The target is a YceI family protein from Bacteroidota.

Target sequence: MQYLVIFCITIFTQLHLNAQSAYSTIRSKIDYRISMDSKTWKASKYMGDLTLDDVTENGTMLKATGTFKYKVIGIGTINYTADLKMVLDEIIVKKIYWTQPYTGVLYQIGD

Starting minibinder sequence: ENAAELLARMKRALELFKKDVIKKYGPSEEELQKILDKYADKMEAVYKKYQNDLDIVAKKGLKLFDDYMYDVLQEVERQKAAAQ

All structures here are computer models, and every binding outcome is predicted from them rather than measured.

Carrying p.Asp67Leu and p.Tyr70Phe, the binder probably binds far more weakly than the starting design. On its third helix, Asp67 grazes target Lys42, while Tyr70 rests against target Lys42 and Ala43. The variant cannot be placed reliably on the target. Removing a negative charge beside a lysine may be responsible, although neither mutation is tested alone.

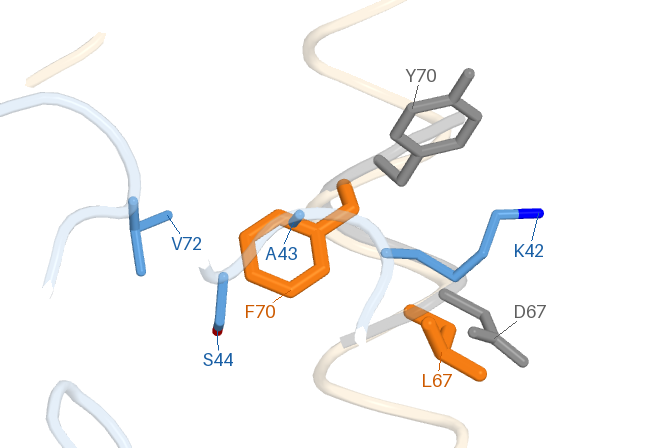
Binder p.Asp67Leu and p.Tyr70Phe, overlaid on the earlier pose, with old side chains gray, new ones orange, and target Lys42, Ala43, Ser44 and Val72 blue. The close-ups each come from a single predicted structure, whose polar contacts are dashed; only those that persist from model to model count as bonds in the text.

The next pair, p.Ala13Met and p.Tyr70Gly, is predicted to be strongly affinity-reducing. Ala13, on the binder's first helix, lies against target Tyr102 and Thr103, where methionine may not fit. Glycine could loosen the helix where it faces target Lys42 and Ala43. No dependable binding mode emerges.

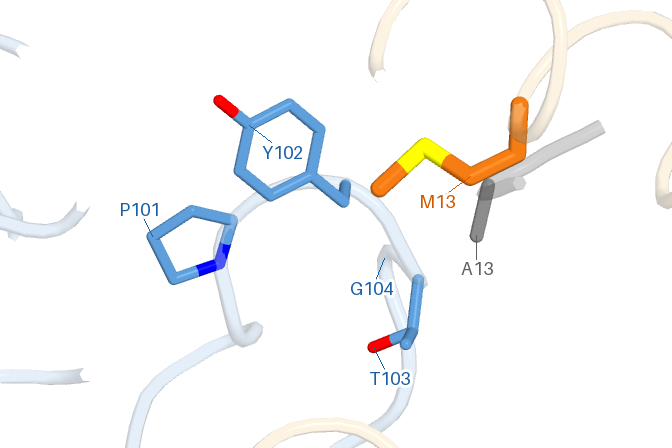
Binder p.Ala13Met, overlaid on the earlier pose beside target Pro101 to Gly104.

The p.Val57Ala variant is dropped, with much poorer binding expected. Val57, on the binder's third helix, has no lasting contact with the target, so contacts do not explain why the complex becomes uncertain. The valine may support the binder's own fold.

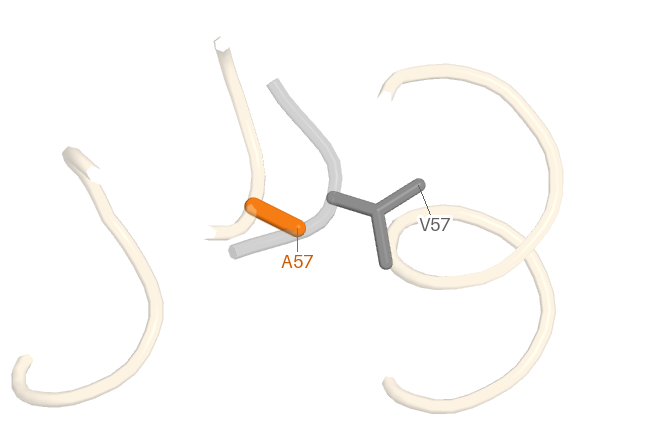
Binder p.Val57Ala, overlaid on the earlier pose, with no target residue close enough to draw.

With p.Val21Met and p.Asp66Met, predicted binding is far weaker than for the starting design. Binder Val21 only brushes target Ile73, but binder Asp66 hydrogen-bonds to the target's loop backbone at Lys42, Ala43 and Ser44, and to the Ser44 side chain. Methionine cannot reproduce that network, a likely reason the variant finds no convincing placement.

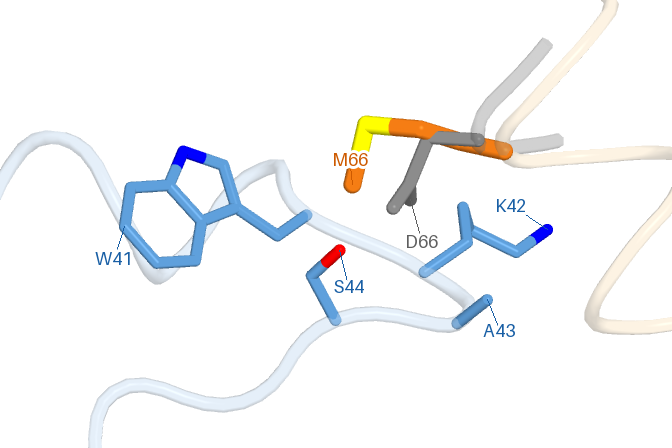
Binder p.Asp66Met, overlaid on the earlier pose beside target Trp41 to Ser44.

The combination of p.Ala13Arg and p.Leu73Pro is classed by prediction as strongly affinity-reducing. Arginine brings bulk and charge to the spot facing target Tyr102 and Thr103. Proline replaces a leucine that touches target Ile73, and it tends to break helices. Either could account for the lack of a well-defined complex.

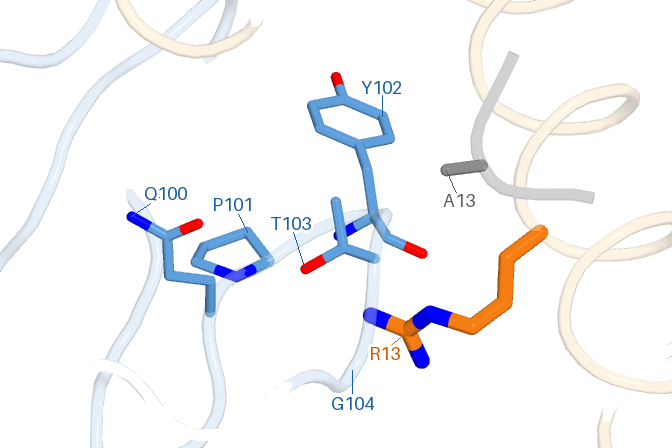
Binder p.Ala13Arg, overlaid on the earlier pose beside target Gln100 to Gly104.

The p.Met69Gln variant is set aside, as it is expected to bind much worse. Binder Met69 reaches from the third helix to target Ala43, Val72 and Tyr102, whereas the variant has no reliable placement. Glutamine is similar in length but polar, which suggests that this largely hydrophobic patch accommodates an amide poorly.

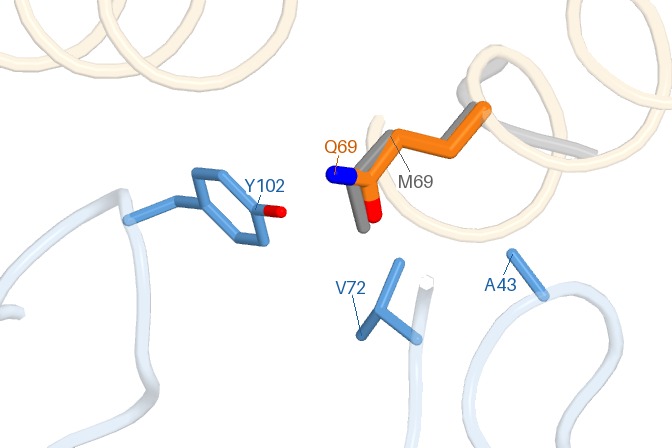
Binder p.Met69Gln with target Ala43, Val72 and Tyr102.

Carrying p.Ala13Gly and p.Ala58Arg, the binder is predicted to bind far more strongly than the starting design, and it becomes the current lead. Gly13 only skims target Tyr102 and Thr103, while Arg58 reaches target Val105 from a position that had no steady contact. Binder Leu6 also meets that valine, and binder Arg9 trades contact with target Thr103 for a hydrogen bond to the Gly104 backbone. Glycine may give the target loop room while arginine extends the interface, but their contributions cannot be separated here.

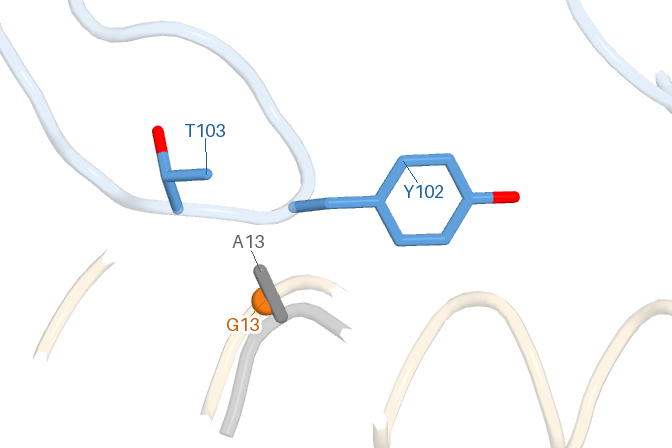
Binder p.Ala13Gly with target Tyr102 and Thr103.

Together, p.Arg9Thr and p.Asp20Trp are predicted to reduce affinity sharply. In the current lead, Arg9 hydrogen-bonds to the backbone of target Gly104, and Asp20 to target Tyr102. Threonine may be too short to reach as far as arginine, and tryptophan substitutes a bulky ring for the carboxylate. The variant's position on the target is unresolved.

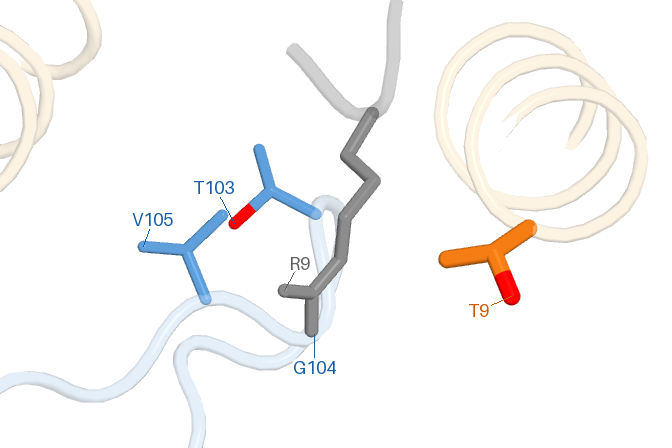
Binder p.Arg9Thr, overlaid on the earlier pose beside target Thr103, Gly104 and Val105.

The variant with p.Arg9His and p.Tyr70Val is dropped for much worse predicted binding. Histidine may lack arginine's reach toward target Gly104 and Val105. Valine is a poor helix former and could unsettle the stretch facing target Lys42 and Ala43. Without a trustworthy model of the complex, both explanations remain tentative.

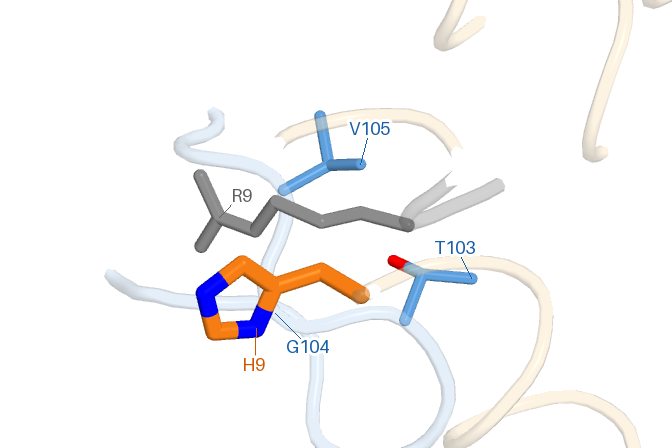
Binder p.Arg9His with target Thr103, Gly104 and Val105.

With p.Gly13Ala and p.Lys24Glu, the binder is expected to be far weaker than the current lead. The restored methyl group presses on target Tyr102 and Thr103, and binder Phe65 loses touch with that tyrosine, though binder Arg9 and Lys63 gain contacts with target Thr103 and Thr40, respectively. Glu24 meets target Ile73 as lysine did. The result fits a preference for glycine at position 13, but the charge reversal may also contribute.

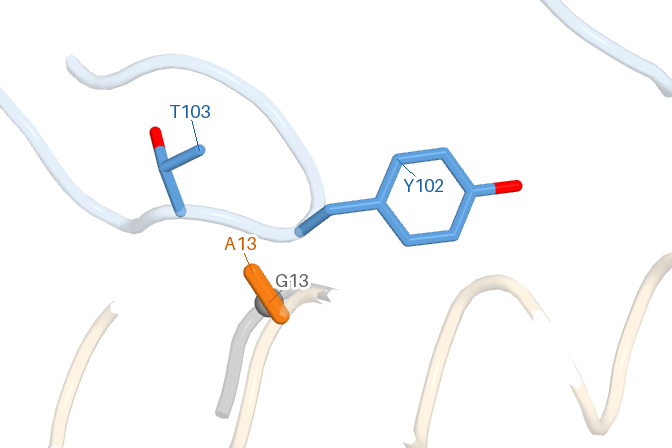
Binder p.Gly13Ala with target Tyr102 and Thr103.

The single mutation p.Met10Phe is classed as affinity-enhancing in the prediction and joins the current lead. Like methionine, the phenylalanine lies against target Thr103 and Val105, and its rigid ring may cover them better. Binder Phe17 gains contact with target Val72, binder Leu73 shifts from target Ile73 to Val72, and binder Arg58 hydrogen-bonds to the backbone of target Leu106.

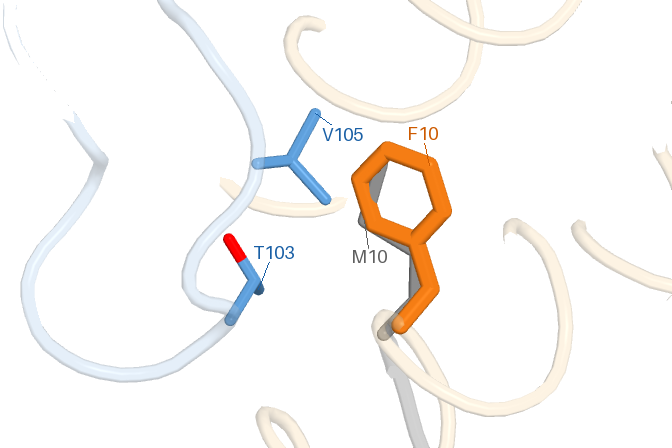
Binder p.Met10Phe with target Thr103 and Val105.

The variant with p.Lys24Val and p.Tyr70Trp brings no clear gain or loss in predicted binding, so the current lead stands. Val24 still touches target Ile73, and Trp70 still covers target Lys42 and Ala43, suggesting some latitude at both positions. The hydrogen bond from binder Arg58 to target Leu106 disappears without evident net cost.

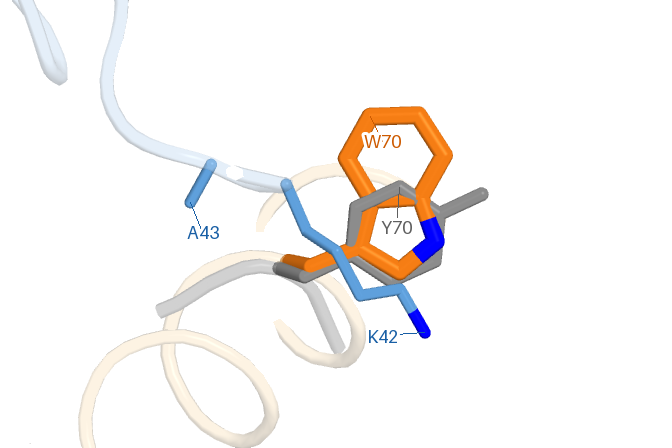
Binder p.Tyr70Trp with target Lys42 and Ala43.

Carrying p.Phe65Tyr, the binder is expected to bind far more weakly than the current lead. In the lead, third-helix Phe65 nestles against target Gln100, Tyr102 and Thr103, and the replacement loses the Tyr102 contact. Since only a hydroxyl is added, the site appears to lack either the room or a polar partner for it.

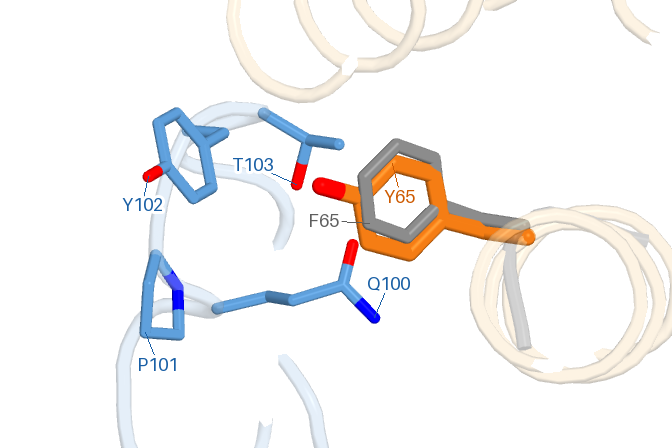
Binder p.Phe65Tyr with target Gln100, Pro101, Tyr102 and Thr103.

The mutation p.Met69Phe is computed to be strongly affinity-reducing. The ring keeps contact with target Tyr102 but leaves Ala43 and Val72 for Thr103. Although binder Lys24 gains a hydrogen bond to the backbone of target Ile73, binder Leu6 and Arg9 lose target Val105, and binder Phe17 loses target Val72. Hydrophobicity alone seems insufficient here, and methionine's slender, flexible shape probably matters too.

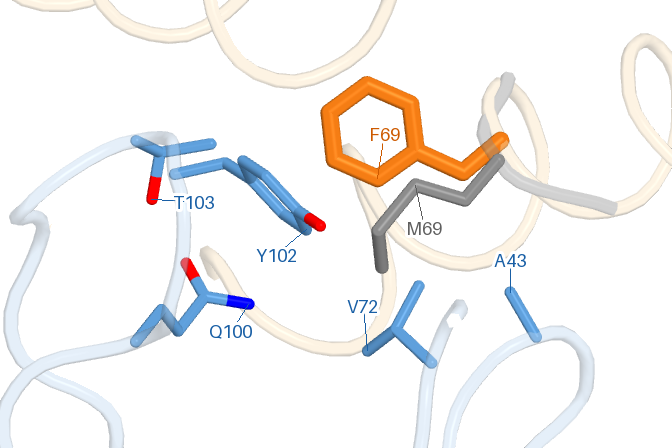
Binder p.Met69Phe with target Ala43, Val72, Gln100, Tyr102 and Thr103.

The variant with p.Arg9Asn and p.Phe65Ser is discarded, its modelled binding much worse. Asn9 gives up target Val105 and scarcely reaches Thr103 and Gly104, while Ser65 retains only target Thr103. Binder Leu6 and Arg58 also part from target Val105. Losing the aromatic ring plausibly leaves a gap, which the shorter residue at position 9 may compound.

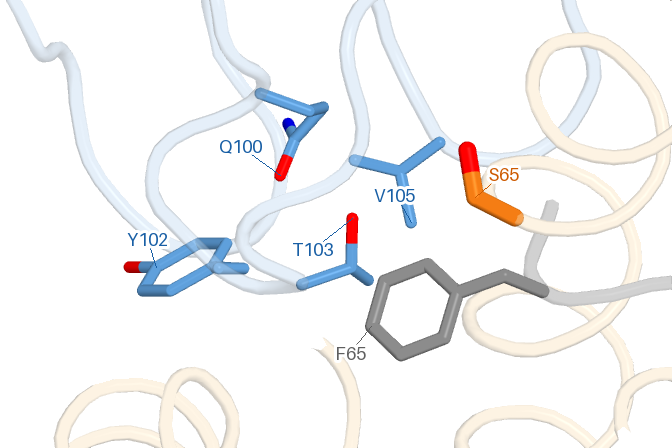
Binder p.Phe65Ser with target Gln100, Tyr102, Thr103 and Val105.

With p.Arg58Leu, the binder is predicted to be weaker than the current lead. Leucine preserves contact with target Val105, but its side chain cannot hydrogen-bond to the Leu106 backbone. Binder Phe17 and Leu73 also lose target Val72. Because that hydrogen bond vanishes in an earlier round without apparent penalty, arginine's reach or charge may matter more than the bond.

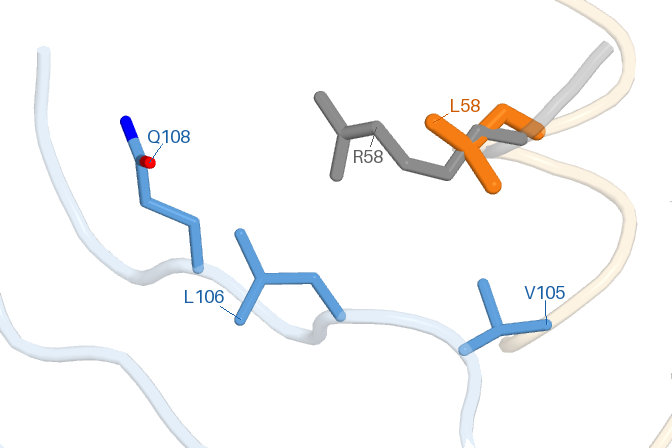
Binder p.Arg58Leu with target Val105, Leu106 and Gln108.

The pair p.Arg9Gln and p.Phe17Leu is computed to be strongly affinity-reducing. Binder Gln9 still meets target Val105, but where first-helix Phe17 spans target Val72, Ile73 and Tyr102, leucine reaches only the last two. Binder Arg58 also loses its hydrogen bond to target Leu106. The smaller leucine may underfill this hydrophobic patch, although glutamine could share the blame.

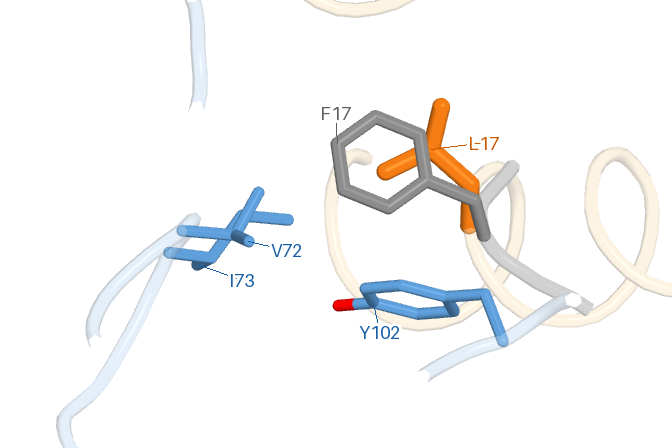
Binder p.Phe17Leu with target Val72, Ile73 and Tyr102.

The variant with p.Val21Ala and p.Leu62Asp is a keeper, predicted to bind better, and both mutations enter the current lead. Binder position 21 remains at the fringe of target Ile73. Where Leu62 touches target Gln100, Val105 and Tyr107, Asp62 keeps only Tyr107. Binder Met69 and Leu73 lose target Val72, and binder Arg58 loses its hydrogen bond. These losses do not explain the improvement, and neither mutation can be credited alone.

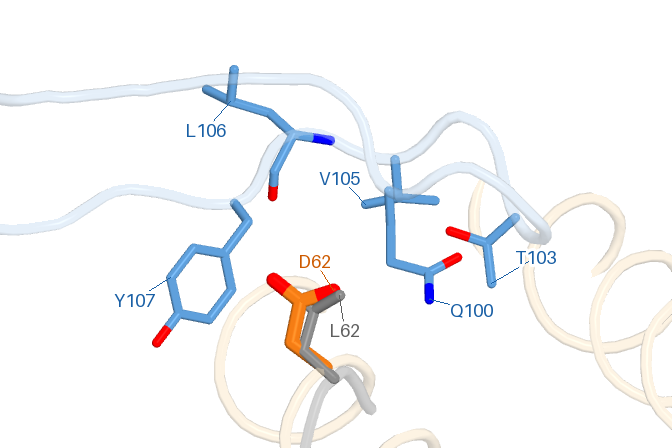
Binder p.Leu62Asp with target Gln100, Thr103, Val105, Leu106 and Tyr107.

Carrying p.Arg9Met and p.Tyr70Ala, the binder is expected to bind about as well as the current lead, which stays unchanged. Methionine gives up the hydrogen bond to target Gly104 but lies against that residue and Val105, and alanine still touches target Lys42 and Ala43. Binder Asp20 gains contact with target Ile73, while binder Lys63 comes near the like-charged target Lys42. Reach may count for more than charge at position 9, and the ring at position 70 appears dispensable in this setting.

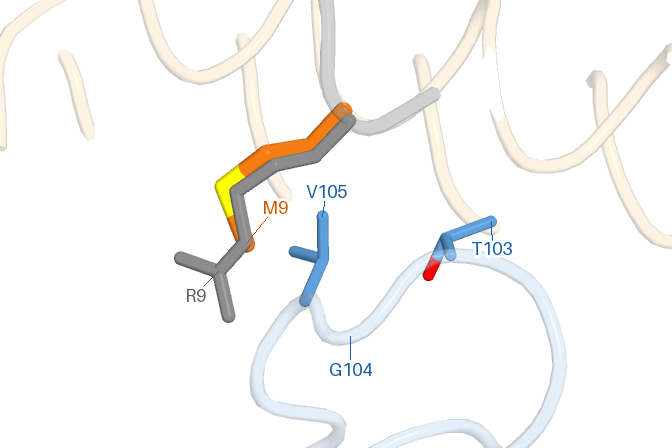
Binder p.Arg9Met with target Thr103, Gly104 and Val105.

The best design overall carries p.Met10Phe, p.Ala13Gly, p.Val21Ala, p.Ala58Arg and p.Leu62Asp. Its interface is modelled with confidence, and its predicted binding is far better than that of the starting design.

Final minibinder sequence: ENAAELLARFKRGLELFKKDAIKKYGPSEEELQKILDKYADKMEAVYKKYQNDLDIVRKKGDKLFDDYMYDVLQEVERQKAAAQ

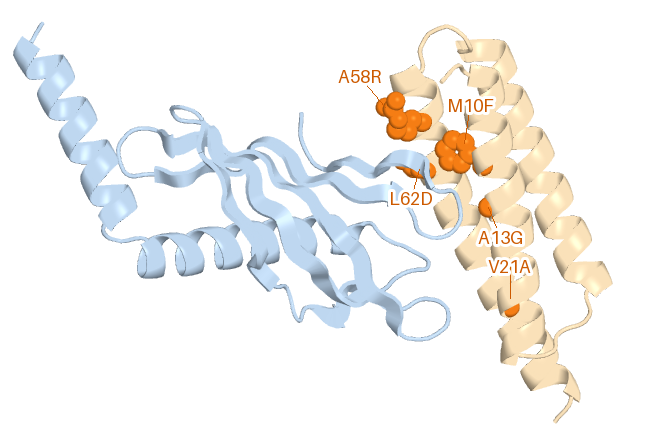
The whole final complex, with the target pale blue, the binder pale orange and the side chains that differ from the start as orange spheres.

The predictions favor a binder that sets two helices against the target's stretch from Gln100 to Tyr107 and its loops around Lys42 and Ile73. On the binder's first helix, they favor phenylalanine at 10 over target Thr103 and Val105. Paired mutations also point, less directly, to a long side chain such as arginine or methionine at 9, glycine at 13, phenylalanine at 17, and aspartate at 20 to hydrogen-bond with target Tyr102.

On the binder's third helix, single mutations support valine at 57, arginine at 58 beside target Val105 and Leu106, phenylalanine at 65 against target Gln100, Tyr102 and Thr103, and a flexible methionine at 69 by target Ala43. Aspartates at 66 and 67 appear to suit the target's Lys42 loop, one hydrogen-bonding to its backbone and the other forming a salt bridge with the lysine. Binder Ala21 and Asp62 are favored as a pair, while positions 24 and 70 allow some variety. The predictions argue against a hydroxyl at 65 and an amide or ring at 69, and more tentatively against bulk at 13, short side chains at 9, loss of the aspartates at 20, 66 and 67, and poor helix formers at 70 or 73.